# Designing a minibinder against a MarR family regulator

The target was a MarR family winged helix-turn-helix transcriptional regulator from Actinomycetes.

Target sequence: MSRVTPVFIDLVRVETRLYNAVSARLSAELGLSLGQFEMLEIIGRIPGCRVLDIVGEIGITVGAVSKAVDRLVAAGWCERVAHPQDRRSSVLQLTPDGAKQLTASRPVVESEVAALTSAVSPDDLARISTTLSTLRTSLEAHCGSRPEAT

Starting binder: SEEDRRRLEILAKLYAKAKSRLFELESVPSKPVQKLIDKIRENLADMIEAEDVDTKWNIGNKIKQFMQKLEDSYEEWEEEERRRNGGGGRR

Backbone model:
């Protein structure tokens, strides 16, 4: 049997377990999901961030991202503003409360991930990180991450 | 086979739909909703891991059932939230 199939299955299982655990801790301590943390991070990092930028980073549908953004707006963490060059499109910005939430959440995420990965040495985690980055770049170059790419 | 290919296409669409809906609902502060989200995530991983198309298909049917329960649980939470916030009414 190919050694590649077990690697793929392990990635799916590891991602599922890490995601559930980190999201549960964020929810319990700070009242946000891991997906909301990811969106706040992206919005804070990308100048002039739009919904399509989040879609590109996370790889889920435009509709799901748009509704999740509405929840960030309702929570007071994000706002939609008109694009300065194209008023028919909108730009996403963190509010001061959203920036505070992101800053508070980052050490919680980092701490929980570190605890959950403690059985793996720092050197091995660095090798995994490099390998996954190479794979992610290769996959994004070949088929894109958008649902309507075909 | 041709039937297996069609089933796998249906399961791929189910997978994408489920992932998007879970992303949308994971911030809802309801323990019943969160338990169903976790269960659906585990079943999505089980579906990927299964080698056999018939087994994948059976897991997919469970995912559909859990997704319906998720929608029902979310609607119940929304109704309760409206009652807490508005004293039983929407304008």
């Amino acid at each position: 049997m190919s050694r590649v199939t077990p690697v793929f299955i392990d990635l799916v299982r590891v991602e599922t377990r890490l995601y559930n655990a980190v999201s549960a801790r964020l929810s319990a301590e700070l009242g946000l999901s891991l997906g909301q943390f990811e969106m706040l991070e992206i919005i804070g990092r990308i100048p002039g961030c739009r919904v399509l930028d989040i879609v590109g980073e996370i790889g889920i549908t435009v509709g799901a991202v748009s509704k999740a953004v509405d929840r960030l707006v309702a929570a007071g963490w994000c706002e939609r503003v008109a694009h300065p060059q194209d008023r028919r499109s909108s730009v996403l910005q963190l509010t001061p409360d959203g920036a505070k939430q992101l800053t508070a959440s980052r050490p919680v995420v980092e701490s929980e991930v570190a605890a959950l990965t403690s059985a793996v040495s720092p050197d091995d985690l660095a090798r995994i990180s490099t390998t996954l980055s190479t794979l992610r770049t290769s996959l994004e170059a070949h088929c894109g991450s958008r649902p309507e790419a075909t | 086979s041709e039937e297996d290919r069609r089933r796998l296409e249906i399961l791929a669409k189910l997978y994408a739909k489920a992932k998007s809906r879970l992303f949308e609902l994971e911030s809802v502060p309801s323990k019943p909703v969160q338990k169903l989200i976790d269960k659906i995530r585990e079943n999505l991983a089980d579906m990927i891991e299964a080698e056999d198309v018939d087994t994948k298909w059976n897991i997919g049917n469970k995912i559909k059932q859990f997704m319906q329960k998720l929608e029902d649980s979310y609607e119940e939470w929304e109704e309760e939230e409206r009652r807490r916030n508005g004293g039983g009414g929407r304008r």

All structures and outcomes here were computed from models of the interface, and none was measured.

## Helix 2 and the end of helix 1

A45S, in the binder's helix 2, appeared unfavorable to predicted binding relative to the starting design, which remained the incumbent. The alanine had rested against target R13, whereas the serine mutant could not be placed reliably. A hydroxyl may have been costly to bury where a methyl group sufficed.

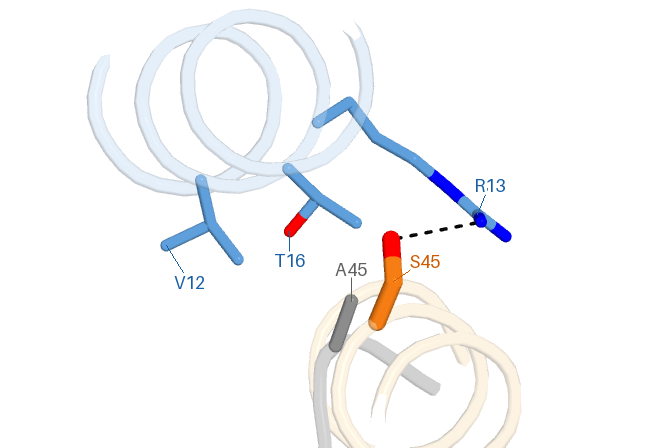
A45S beside target V12, R13 and T16, with the old side chain gray, the new one orange and target residues blue. Here and below, any dashes link polar atoms that lie close in one sampled model; the text follows the consensus of the predictions, so the two can differ.

The affinity of E24W, in helix 1, was estimated to be close to the incumbent's, and it was not kept. The glutamate had formed a salt bridge with target K67 and a backbone hydrogen bond to R71. Tryptophan instead lay against target A64, K67 and A68. Elsewhere, the binder gained hydrogen bonds from S20 and S27 but lost contacts from I48 and Y74, so gains and losses plausibly canceled.

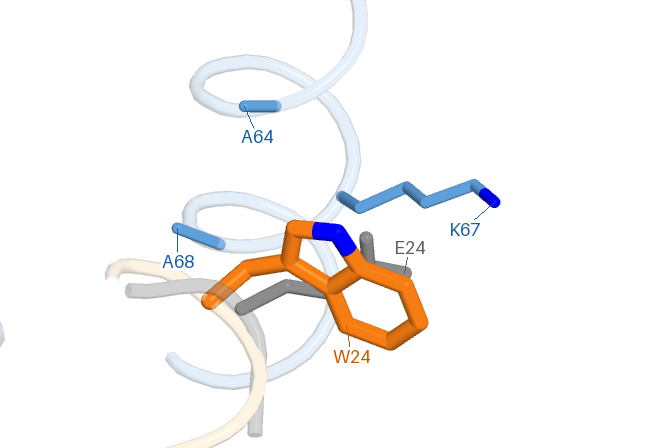
E24W with target A64, K67 and A68.

E24Q + D38N was predicted to weaken binding and was dropped. Both mutations replaced an acid with an amide, one facing target K67 and the other, in helix 2, grazing target N20. No dependable complex emerged. Losing negative charge might have mattered, though tryptophan had been tolerated at binder position 24, and neither mutation could be blamed alone.

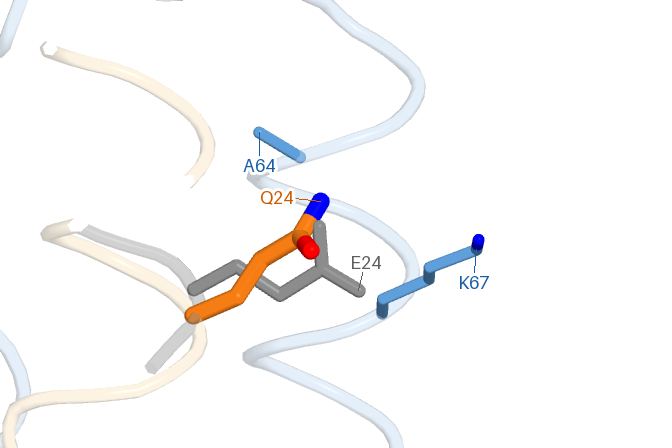
E24Q with target A64 and K67.

The S27G mutant seemed, in the models, to bind more strongly than the incumbent, and replaced it. In the binder's loop after helix 1, serine had sat against target Q36, while glycine only brushed S33, Q36 and R71. The contacts did not explain the gain, though glycine's backbone freedom may have let the loop settle more comfortably.

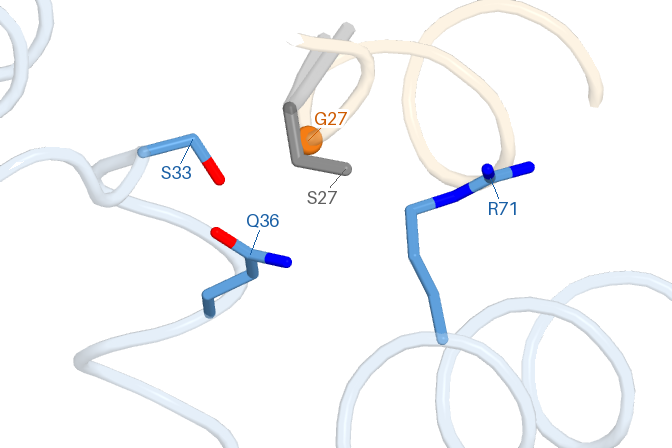
S27G with target S33, Q36 and R71.

E24R + V28I looked highly unfavorable to predicted binding and was discarded. Binder E24 had contacted target K67 and R71, and the loop residue V28 had leaned on R71. The mutant had no trustworthy binding mode. Putting arginine beside these basic residues suggested charge repulsion, but the bulkier isoleucine could also have contributed.

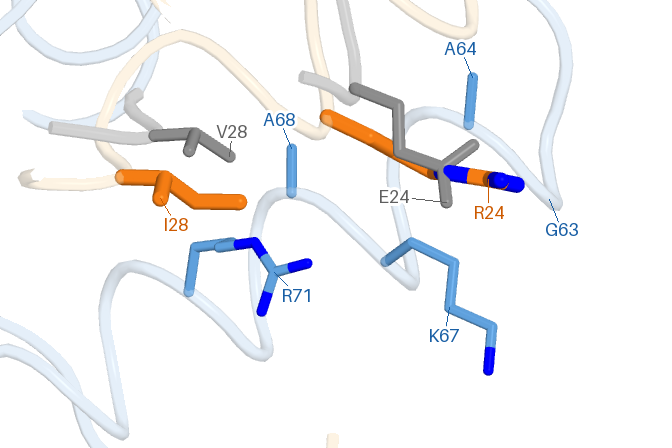
E24R + V28I with target G63, A64, K67, A68 and R71.

The affinity of E26M, at the end of helix 1, was estimated to be far below the incumbent's, and it was rejected. The glutamate had touched target Y19 and S33 and hydrogen-bonded to Y19 and the backbone of G35. With methionine, the model found no convincing way to dock the binder. This site probably needed a good hydrogen-bond acceptor, a role methionine fills poorly.

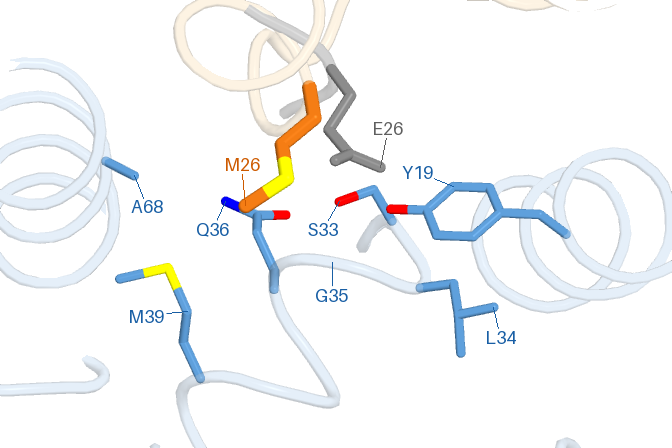
E26M with target Y19, S33, G35 and their neighbors.

## The far end of helix 2 and its surroundings

E49T was predicted to strengthen binding greatly and became the incumbent. The glutamate had lain against target I9 and formed a salt bridge with R13. Threonine gave up that bridge and nestled against both I9 and V12, while binder I48 lost touch with target F8. A short, branched side chain with a methyl group apparently suited this hydrophobic patch better than a long, charged one.

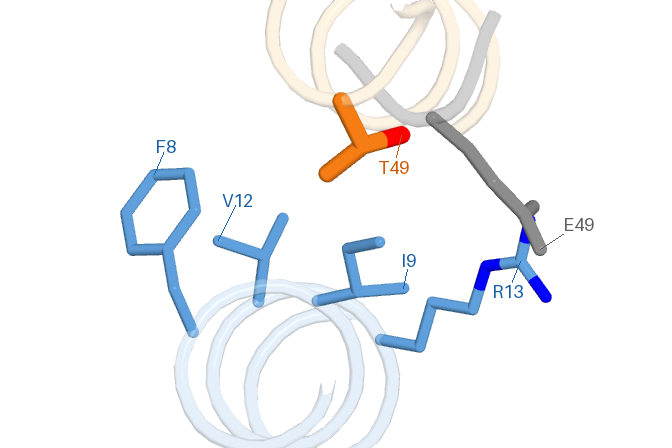
E49T with target F8, I9, V12 and R13.

The V28A + T49P mutant seemed to bind much less strongly in the models and was set aside. Binder V28 had been only marginally in contact with target R71, while T49 covered I9 and V12. The mutant's placement was too uncertain to read contacts from. Proline lacks the backbone NH used in helical hydrogen bonding and may have distorted helix 2, although its effect was not separated from the alanine's.

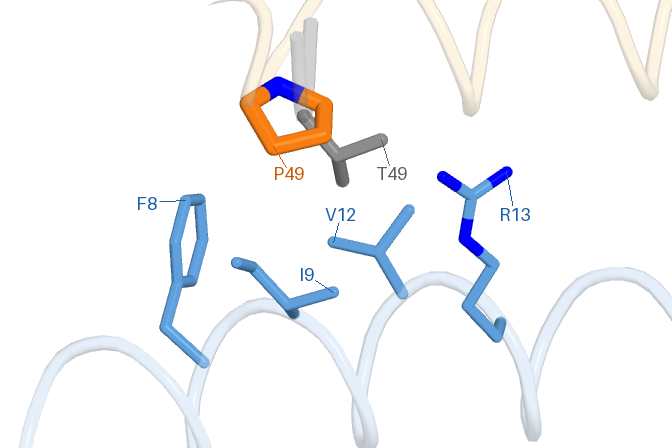
T49P with target F8, I9, V12 and R13.

K56Y, in helix 3, appeared very unfavorable to predicted binding, so the lysine stayed. Neither residue made a persistent contact with the target, leaving the result unexplained by the interface. An indirect effect on the binder's own fold was one possibility.

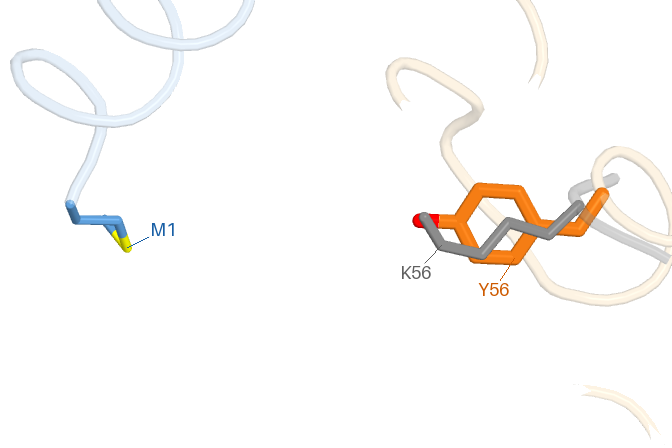
K56Y with target M1.

## The surfaces facing target T61 and N20

The affinity of S20D + D38Y was estimated to be higher than the incumbent's, and both mutations were carried forward. In helix 1, serine had hydrogen-bonded to target T61. Aspartate bonded to both the side chain and backbone of T61 and fitted against T61 and A64, as might suit a carboxylate beside a loop leading into a helix.

In helix 2, D38 had simply rested on target N20. Tyrosine extended the contact to A24, with a backbone hydrogen bond to N20, and binder R41 also settled against N20. Both sites gained contacts, so the credit belonged to the pair.

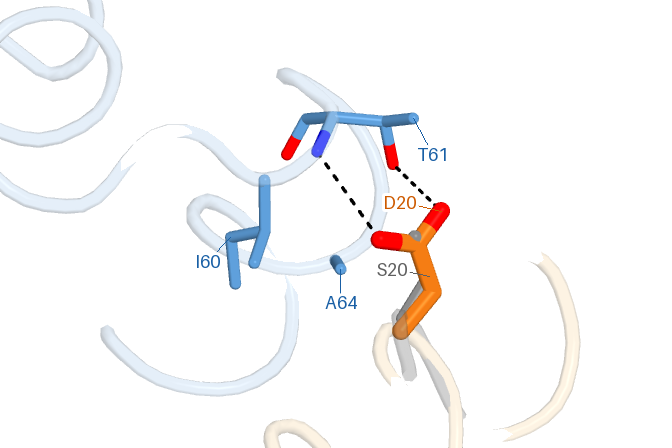
S20D with target I60, T61 and A64.

R41Y, in helix 2, was predicted to weaken binding and was not adopted. Arginine had spanned target Y19 and N20 and hydrogen-bonded to N20. Tyrosine retained only Y19, and a new contact between binder E42 and target T16 did not make up for it. Arginine's flexible reach and polar tip were probably what engaged N20.

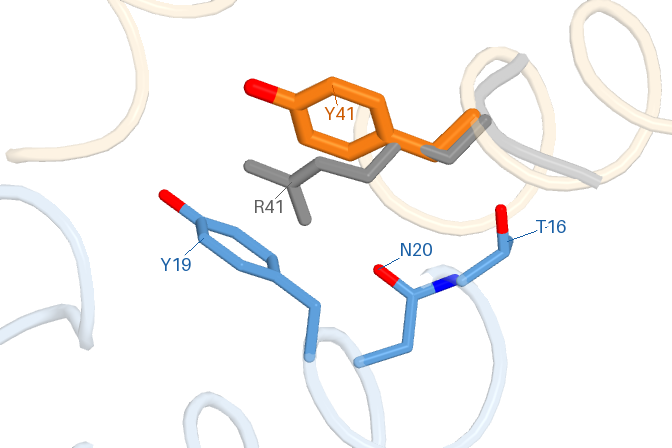
R41Y with target T16, Y19 and N20.

The Y38R + I48D mutant seemed to bind less strongly in the models, leaving the incumbent in place. Arginine preserved the tyrosine's contacts with target N20 and A24. At binder position 48, however, isoleucine had sat against target V12, and aspartate only skimmed F8 and V12. Binder Q34 also lost its hydrogen bond to target S27. A charge facing the hydrophobic patch was the likelier culprit, though it was not tested alone.

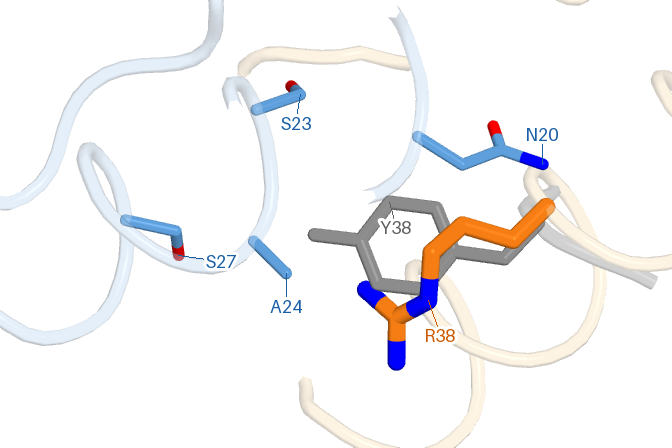
Y38R with target N20, S23, A24 and S27.

## The hydrophobic pocket and its polar surroundings

F23I + E24P, in helix 1, looked strongly unfavorable to predicted binding and was discarded. The phenylalanine had filled a pocket formed by target M39, I58, I60, V65 and A68, of which isoleucine reached only I60. Proline kept the glutamate's contacts and added target A68, while binder R41 lost its hydrogen bond to target N20. The underfilled pocket was the most apparent cause, but proline could also have strained the helix.

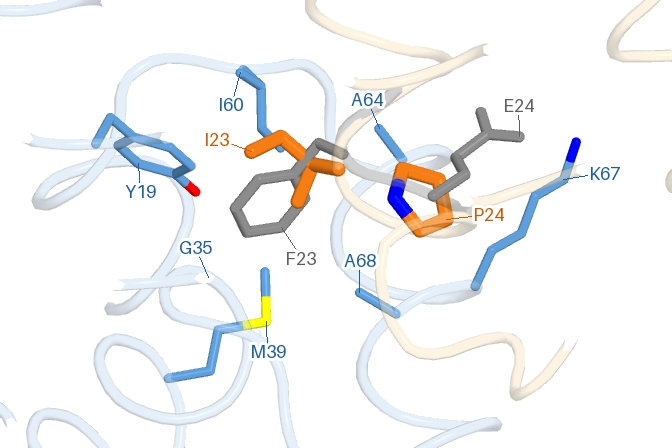
F23I + E24P with target residues including M39, I60, A64, K67 and A68.

The affinity of V28Y + R41L was estimated to be much lower than the incumbent's, and neither mutation was kept. Tyrosine met target R71 as valine had. Leucine, like the earlier tyrosine at binder position 41, held on to target Y19 but lost N20. Hydrogen bonds from binder D20 to the target's T61 backbone, E26 to G35, and Y38 to N20 also disappeared. That spread suggested a shift of the whole binder, to which either mutation could have contributed.

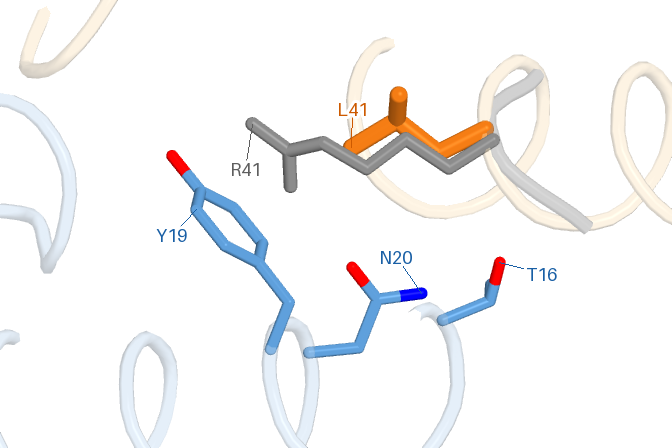
R41L with target T16, Y19 and N20.

Y38M was predicted to leave binding about as it was, and the tyrosine stayed. Methionine retained the contact and backbone hydrogen bond with target N20 but no longer reached A24. This suggested that neither the aromatic ring nor the A24 contact was essential.

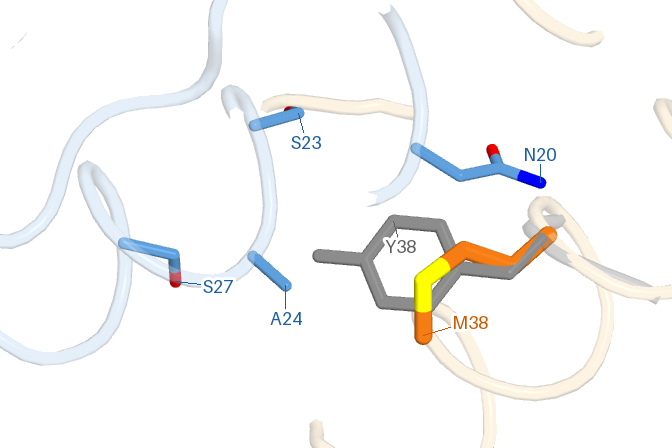
Y38M with target N20, S23, A24 and S27.

The Q34M mutant, in helix 2, seemed to bind less strongly in the models and was passed over. Glutamine had hydrogen-bonded to target S27, whereas methionine made only glancing contact with target S23. Binder Y38 gained hydrogen bonds to target S23 and the A24 backbone, but these apparently did not compensate for the missing amide.

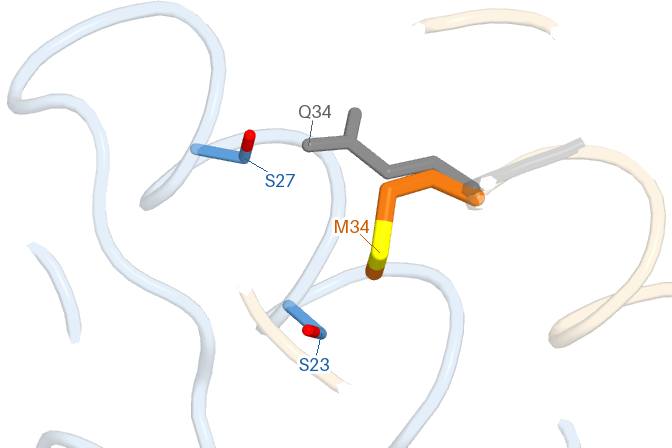
Q34M with target S23 and S27.

E26D appeared inconsequential for predicted binding, and the glutamate was retained. The shorter aspartate lost target Y19 but kept the hydrogen bonds to S33 and the G35 backbone. Set beside the methionine result, this implied that the carboxylate mattered more than side-chain length.

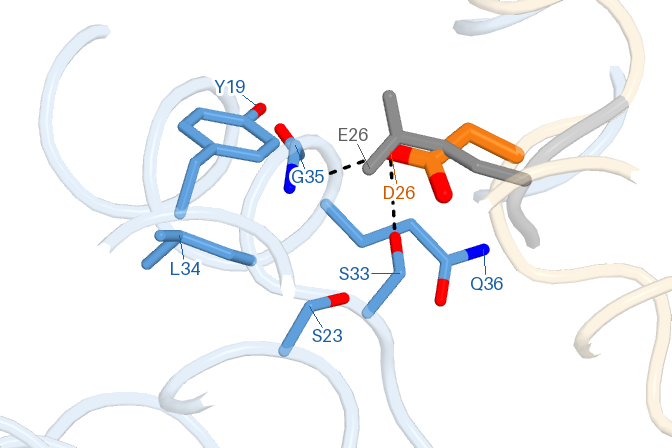
E26D with target Y19, S33, G35 and their neighbors.

## What the target wanted

The best design carried S20D + S27G + D38Y + E49T. Its predicted binding was far better than the starting design's, and its interface was modelled with confidence.

Final binder: SEEDRRRLEILAKLYAKAKDRLFELEGVPSKPVQKLIYKIRENLADMITAEDVDTKWNIGNKIKQFMQKLEDSYEEWEEEERRRNGGGGRR

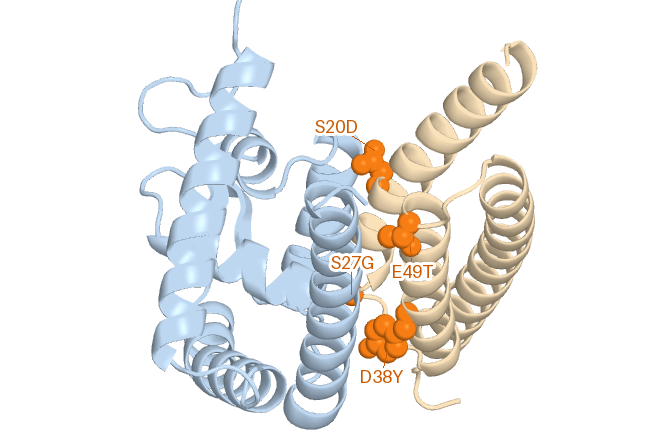
The final complex, with the target pale blue, the binder pale orange and side chains that differ from the start as orange spheres.

The predictions favored covering the target's hydrophobic surfaces with well-fitted side chains. Binder F23 filled the pocket around target M39 and I60, while I48 and T49 covered the patch at target I9 and V12. In the final model, T49 also hydrogen-bonded to target R13. Nearby, alanine did better than serine at binder position 45.

Around those anchors, the models preferred specific polar partners: an acid at binder position 26 for target S33 and G35, arginine at 41 for target N20, and glutamine at 34 for target S27. Binder D20, bonded to target T61, was favored together with Y38, and glycine was favored at loop position 27. There was some latitude at binder positions 24 and 38, which accepted tryptophan and methionine respectively.

The predictions argued against swapping those polar partners for hydrophobic residues, and against assuming that a position without target contacts, such as binder K56, was free to change. On the weaker evidence of paired mutations, they also disfavored shrinking binder F23, placing an acid at 48 or arginine at 24, and putting proline into the contacting helices.